# Exploring a minibinder's interface with ParB

The binder covers a surface of the chromosome partitioning protein ParB, from Bacillota, made of a helix, its flanking loops, a short strand and a loop bearing an exposed tyrosine. Hydrophobic side chains sit among charged and polar ones. Every structure and binding outcome here is computed, not measured.

Target sequence: MQLLTFSVEEAKNFSEQGCMEEWVHIFLKTVGENKEFSNGLKLERRYWLGPILISLNEINRCCGPEGNMEYQVPNTEWENQIKKFCEMLEKGWECPPLIVQHQSGKLIINDGNHRYEAMKRLGFKECWVILWDTKTPEYINKYVNDSYCRKKV

Starting binder, 79 residues: MPRTIEELEELAERIENKEMPARDAARLVLEAAKEYGLDYYLAQGARAIVNSERRDEELAVRFVDDIIRALIDKLKERR

Structure prediction before any mutation:
């Protein structure tokens, strides 16, 4: 059985072989620990693009301690996890790409809210992202020059 | 929005009995997960189901049931 690292380079290799969605499902069911999201994604054909670099300013968290977050998390737990990821990133950790949904002109993080916040605090300007959309490839096609999304059969 | 274990169980029975679409139940589950501050990973599962337009209804019912079960388990852990 192939040992997966869940690095950006690995994700790029899967994408070049037309297997971006396969990498995402393996990640979610193992390291991502979110089999329910993987199951929901399988209910319908989705358009996938990535991994690509996207400005942190274009991406929105859905999770955190702020009062306007869709999913609120206790501040202590949130800060502890962010501190851990900041330390890992400072030591050279190349974290897995974020999984991000395009919906109505917005990019919303499904997986990677803590990693995003850690990168933002450390002054990152861009991060690696895998985008998906159900309704249209048009937003995804704007990024074709940076990476190529192959249609999955 | 279901607020109790009993209401979550009733929601599961309604979709199993075809009294409402699984997508509508997923919307209710999504709001419940948000209100209770429960595991946002479960909420992402419900969100993906809500964002499905061409789906196998029987499979969708199964996935929503799985999420409801997980929510019930987490509510029992808070006691």
């Amino acid at each position: 059985m192939q040992l997966l690292t869940f690095s950006v380079e690995e994700a790029k290799n899967f994408s070049e072989q037309g297997c971006m969605e396969e990498w995402v499902h393996i990640f979610l069911k193992t390291v991502g620990e979110n089999k329910e999201f993987s199951n929901g994604l399988k209910l319908e054909r989705r358009y996938w693009l990535g991994p690509i670099l996207i400005s942190l300013n274009e991406i929105n968290r859905c999770c955190g301690p702020e009062g306007n977050m869709e999913y609120q998390v206790p501040n202590t737990e949130w800060e502890n996890q962010i501190k851990k990821f900041c330390e890992m990133l400072e030591k050279g950790w190349e974290c897995p790409p974020l999984i991000v949904q395009h919906q109505s002109g917005k990019l919303i993080i499904n997986d990677g809210n803590h990693r995003y916040e850690a990168m933002k605090r450390l002054g990152f300007k861009e991060c690696w992202v895998i985008l998906w959309d159900t309704k249209t490839p048009e937003y995804i096609n704007k990024y074709v020059n940076d990476s190529y999304c192959r249609k999955k059969v | 929005m279901p607020r109790t274990i009993e209401e979550l169980e009733e929601l599961a029975e309604r979709i199993e009995n075809k009294e409402m679409p699984a997508r509508d139940a997923a919307r209710l589950v999504l709001e419940a997960a948000k209100e209770y501050g429960l595991d946002y990973y479960l909420a992402q599962g419900a969100r993906a189901i809500v964002n499905s337009e061409r789906r196998d209804e029987e499979l969708a019912v199964r996935f929503v049931d799985d999420i409801i079960r997980a929510l019930i388990d987490k509510l029992k852990e808070r006691r």

The binder's helix 3 lies across this surface, meeting the target's E36, F37, G40, Y71 and N110. The following loop reaches the target's E44 and R46, while helix 4 helps cover its L43. Each candidate is one substitution in the current lead, initially the starting binder.

## 1. Candidate G45I

Applied to this binder, G45I is predicted to be highly detrimental to binding. G45, in helix 3, only grazes the target's E36, F37 and G40, and the variant cannot be placed reliably. Isoleucine's branched side chain probably needs more room than this gap offers.

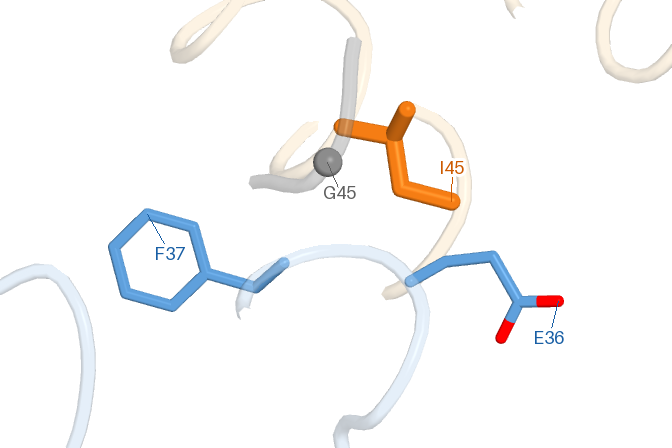
G45I near the target's E36 and F37, with the old side chain gray, the new one orange and target residues blue. Here and below, any dashes link polar atoms that lie close in one sampled model; the discussion ignores those that don't recur across predictions.

## 2. Candidate S52E

As a variant of the current lead, S52E is predicted to be a much weaker binder. S52, in the loop after helix 3, hydrogen-bonds to the target's R46. Glutamate could in principle pair with arginine, but no dependable pose emerges, perhaps because it is too long.

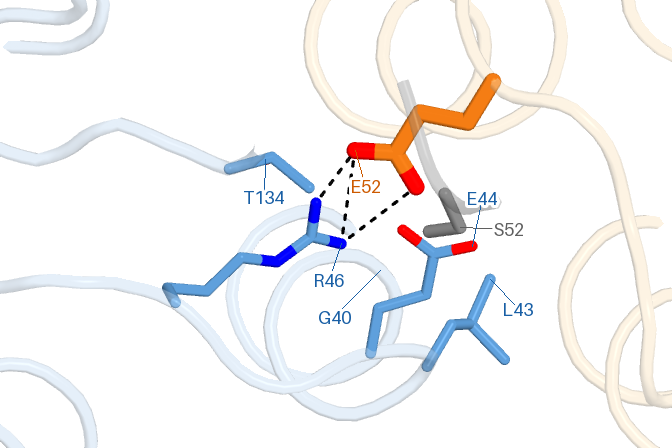
S52E with the target's L43, E44 and R46.

## 3. Candidate G45P

If we introduce G45P, we expect far looser binding. Glycine's light contact with the target's helix gives way to an uncertain complex. Proline lacks the amide hydrogen needed for helical hydrogen bonding, so it may distort the binder's helix 3.

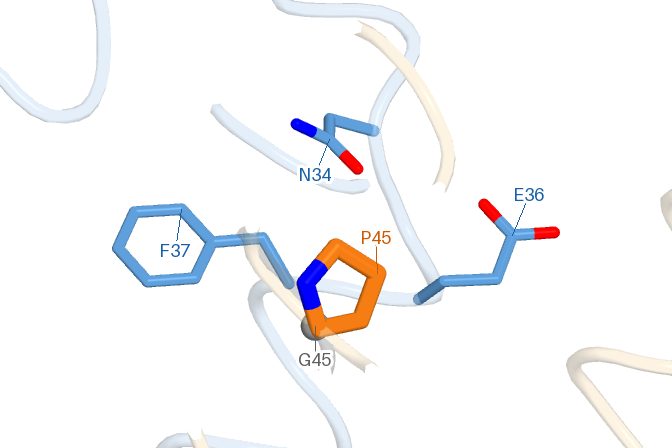
G45P beside the target's N34, E36 and F37.

## 4. Candidate A43L

A43L is predicted to do serious harm to binding. The binder's A43, in helix 3, rests against the target's Y71, whereas the leucine variant has no trustworthy placement. A methyl group seems to fit against this ring, and a larger group may push the helix away.

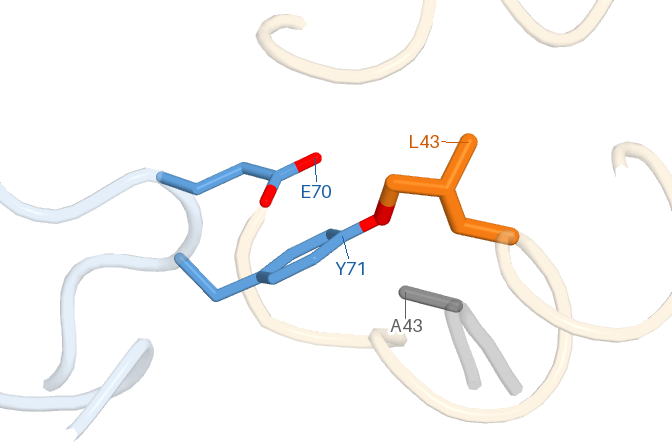
A43L next to the target's E70 and Y71.

## 5. Candidate A48D

Compared with the current lead, A48D makes a far weaker binder in the model. A48, in helix 3, touches the target's F37 and G40, and its backbone hydrogen-bonds to the target's R46. With aspartate the pose is unresolved. Burying a charge against this nonpolar patch is probably costly.

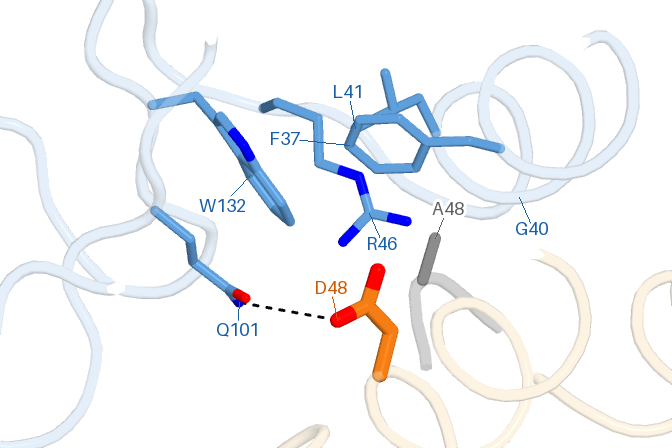
A48D among the target's F37, G40, L41 and R46.

## 6. Candidate L42N

With L42N, we see looser predicted binding. The binder's L42, in helix 3, lies against the target's E36, and the asparagine variant is not docked with any certainty. Leucine may cover the glutamate's hydrocarbon stem in a way the shorter, polar side chain cannot.

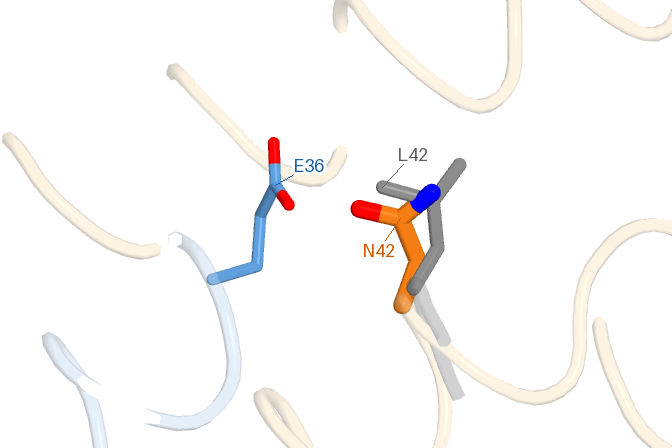
L42N beside the target's E36.

## 7. Candidate S52K

Applied to this binder, S52K is predicted to be very damaging. Serine's hydrogen bond to the target's R46 is exchanged for an ill-defined pose. Lysine could repel that arginine, but since glutamate also fares badly, length is the simpler shared explanation.

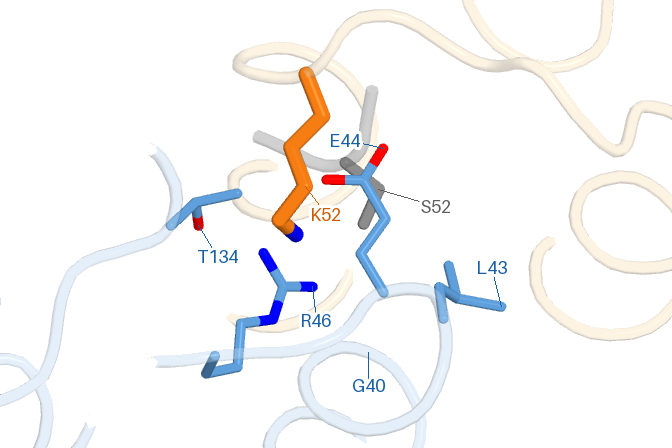
S52K with the target's L43, E44 and R46.

## 8. Candidate F63Y

As a variant of the current lead, F63Y is predicted to bind about equally well. Both rings, projecting from helix 4, contact the target's N39 and L43. The added hydroxyl appears to be accommodated without finding a partner, so the lead keeps phenylalanine.

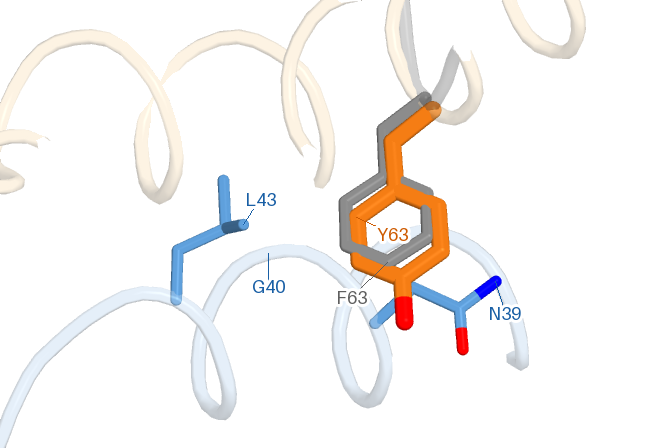
F63Y against the target's N39, G40 and L43.

## 9. Candidate S52Q

If we introduce S52Q, the model shows looser binding, though the drop is smaller than with glutamate or lysine. Glutamine could hydrogen-bond to the target's R46 as serine does, yet its complex remains uncertain. With acidic, basic and neutral replacements all losing, serine's compactness probably matters.

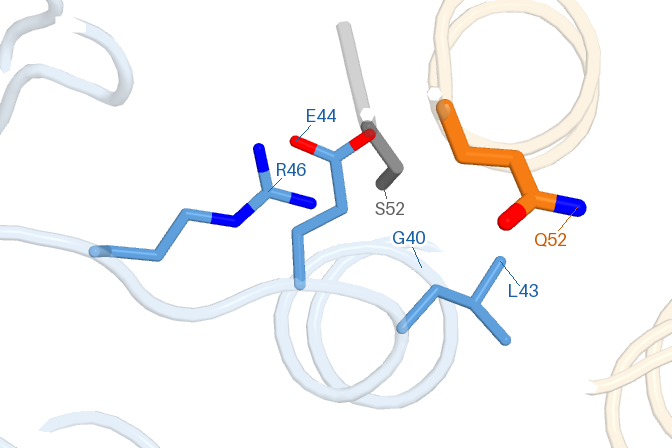
S52Q near the target's L43, E44 and R46.

## 10. Candidate R54K

R54K is predicted to be strongly detrimental. The binder's loop residue R54 hydrogen-bonds through its backbone to the target's E44, and the lysine variant has no reliable pose. Lysine keeps both that backbone and the positive charge, so the contacts do not explain the loss.

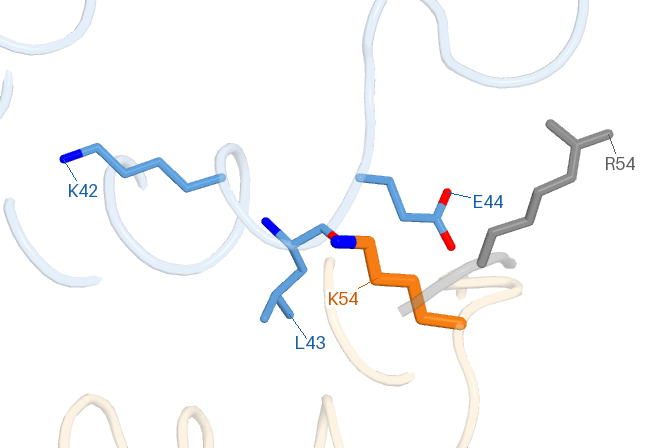
R54K alongside the target's K42, L43 and E44.

## 11. Candidate L59Y

Relative to the current lead, L59Y is expected to be a much weaker binder. L59, in helix 4, joins the binder's I49, A60 and F63 around the target's L43. The tyrosine variant cannot be positioned convincingly, and its long, rigid ring may crowd this hydrophobic cluster.

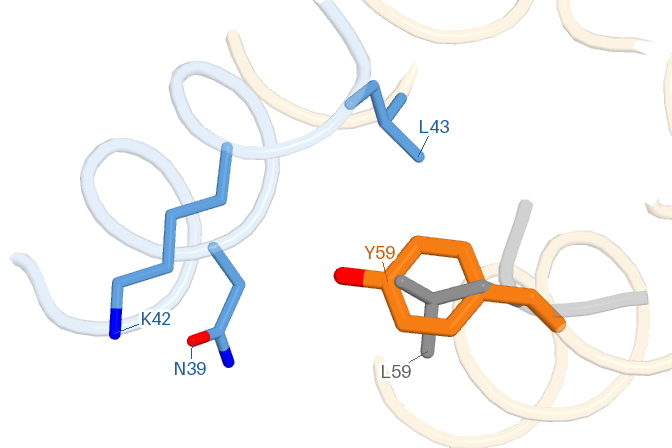
L59Y by the target's N39, K42 and L43.

## 12. Candidate A48V

Introducing A48V gives far tighter predicted binding. Valine keeps alanine's contacts with the target's F37 and G40, though the backbone hydrogen bond to its R46 disappears. The extra methyl groups probably fill the nonpolar patch better.

The interface also resettles. The binder's Q44 leaves the target's F37, meets its Y71 and gains a hydrogen bond to its N110 backbone, while the binder's S52 reaches the target's L43. The binder's L30 and K34 lose touch with the target's Y71 and E70, respectively. A48V enters the current lead.

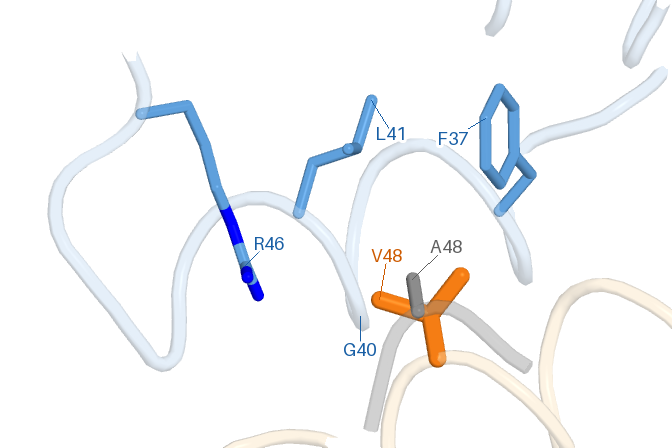
A48V among the target's F37, G40, L41 and R46.

## 13. Candidate R47P

Applied to the current lead, R47P is predicted to be severely detrimental. R47, in helix 3, forms a salt bridge with the target's E70, whereas proline merely brushes its Y71. The binder's R54 gains a hydrogen bond to the target's L43 backbone, but the binder's L42 parts from E36, and its Q44 loses the Y71 contact and a hydrogen bond to N110. Lost charge and a distorted helix could both contribute.

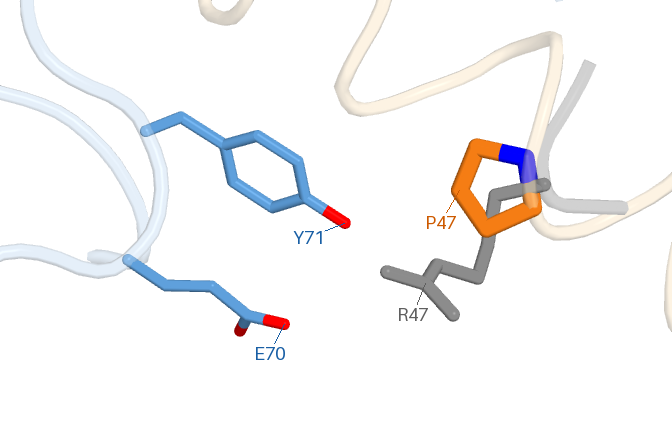
R47P opposite the target's E70 and Y71.

## 14. Candidate F63I

As a variant of the current lead, F63I is a far weaker binder in the prediction. Isoleucine still touches the target's N39 and L43. The binder's L30 and K34 regain their earlier contacts, but its Q44 loses the hydrogen bond to the target's N110 backbone. Since tyrosine is tolerated here, a broad aromatic face may help seat the binder.

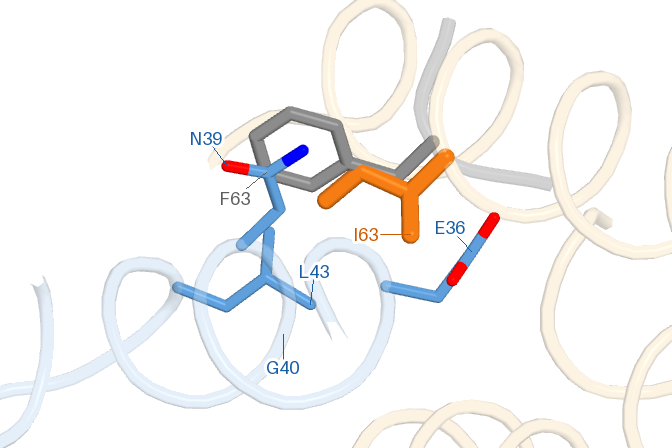
F63I with the target's E36, N39, G40 and L43.

## 15. Candidate G37Y

If we introduce G37Y, we expect tighter binding. The binder's G37, in helix 2, only skims the target's Q72, and tyrosine makes no lasting target contact. Instead, the binder's K34 returns to the target's E70, while the binder's Y40 reaches the target's V73 and hydrogen-bonds to its H114. The benefit therefore seems indirect, perhaps arising from repositioned neighbors. G37Y joins A48V in the current lead.

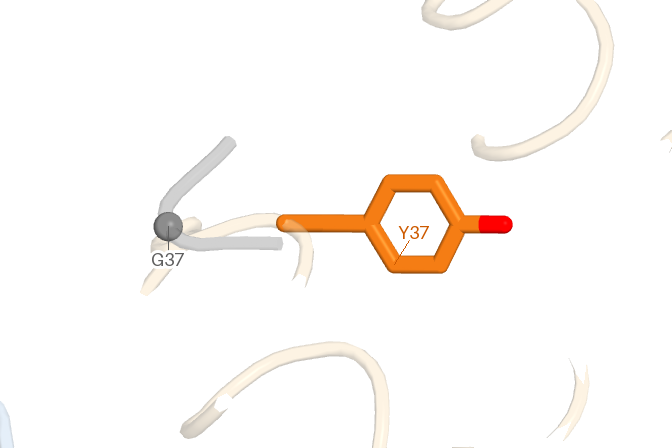
G37Y, with the old binder laid onto the new pose and no target residue close enough to draw.

## 16. Candidate A70P

A70P is predicted to be very harmful to binding. The binder's A70, in helix 4, has only glancing contact with the target's E36, and the proline variant finds no credible pose. With so little contact to lose, disruption of the helix is the likelier cause.

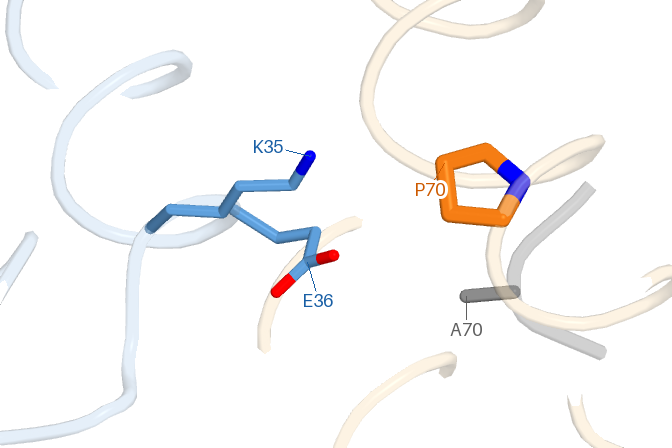
A70P near the target's K35 and E36, with the variant laid onto the earlier design's pose.

## 17. Candidate L42F

Set against the current lead, L42F is modelled as a much weaker binder. Phenylalanine meets the target's E36 as leucine does. The binder's Y37 now touches the target's Q72, but its Y40 loses the target's V73 and H114, hydrogen bond included. The bulkier ring may shift helix 3. Together with the asparagine result, this suggests that both size and hydrophobicity matter here.

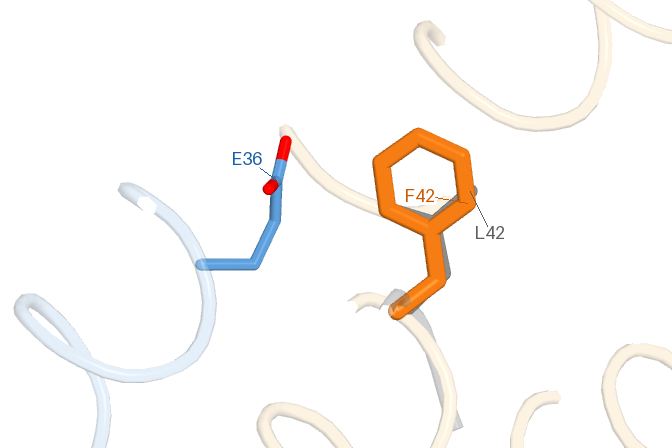
L42F beside the target's E36.

## 18. Candidate F63Y

If we introduce F63Y into the lead carrying A48V and G37Y, predicted binding holds steady. Tyrosine again preserves phenylalanine's contacts with the target's N39 and L43, supporting the idea that the ring is what counts. Phenylalanine stays.

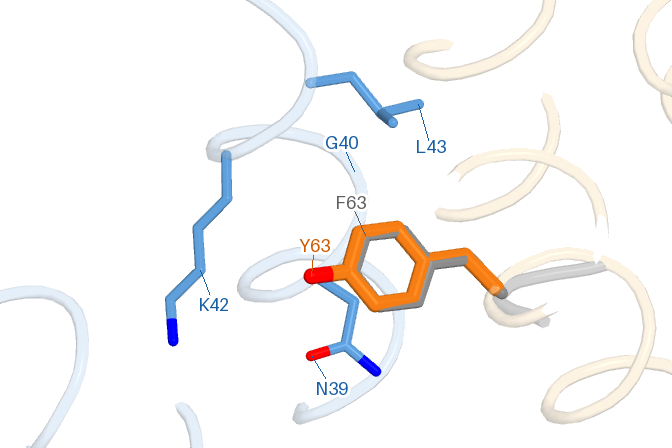
F63Y with the target's N39, G40, K42 and L43.

## 19. Candidate G45A

Applied to the current lead, G45A is predicted to be beneficial. Where glycine only grazes the target's E36 and F37, alanine sits firmly against both. Its methyl group probably fills a gap too small for isoleucine, and alanine favors a helix more than glycine or proline does. G45A is carried forward.

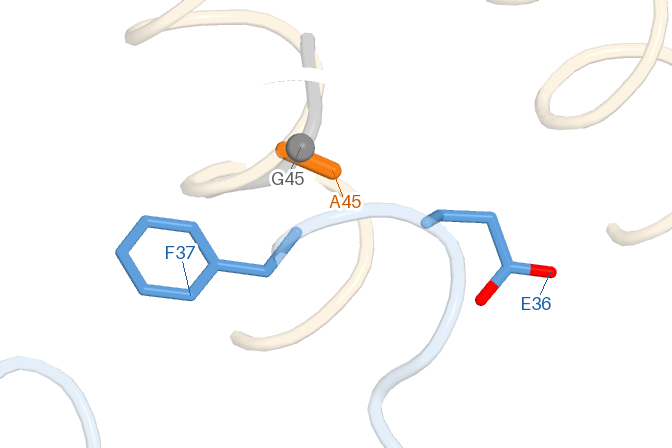
G45A against the target's E36 and F37.

## The resulting design

The best design carries G37Y, G45A and A48V. It has a confidently modelled interface and is predicted to bind far better than the starting binder.

Final sequence: MPRTIEELEELAERIENKEMPARDAARLVLEAAKEYYLDYYLAQAARVIVNSERRDEELAVRFVDDIIRALIDKLKERR

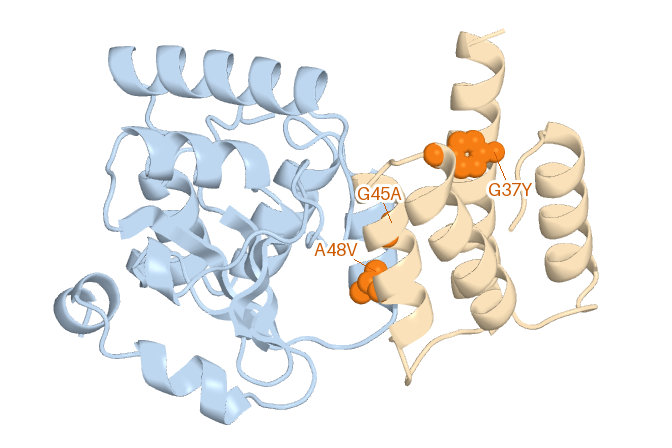
The whole final complex, with the target pale blue, the binder pale orange and side chains that differ from the start as orange spheres.

## What this target wants from a binder

The predictions favor closely fitted nonpolar side chains along the binder's helix 3: alanine at 45 against the target's E36 and F37, valine at 48 over its F37 and G40, alanine at 43 against its Y71, and leucine at 42 beside its E36. Around the target's L43, they favor leucine at binder position 59 and phenylalanine or tyrosine at 63.

Polar contacts border this core. The models favor keeping the binder's R47 for the target's E70, its compact S52 for the target's R46, and its R54 near the target's E44. The binder's Q44 and E53 also pair with the target's N110 and K135, respectively, though neither is varied here. Tyrosine at binder position 37 appears to help indirectly.

The predictions disfavor proline at binder positions 45, 47 and 70, aspartate at 48, asparagine at 42, isoleucine at 63, longer side chains at 52, and too much bulk at 42, 43, 45 or 59. Where the binder faces the target's F37, they reward small hydrophobic additions.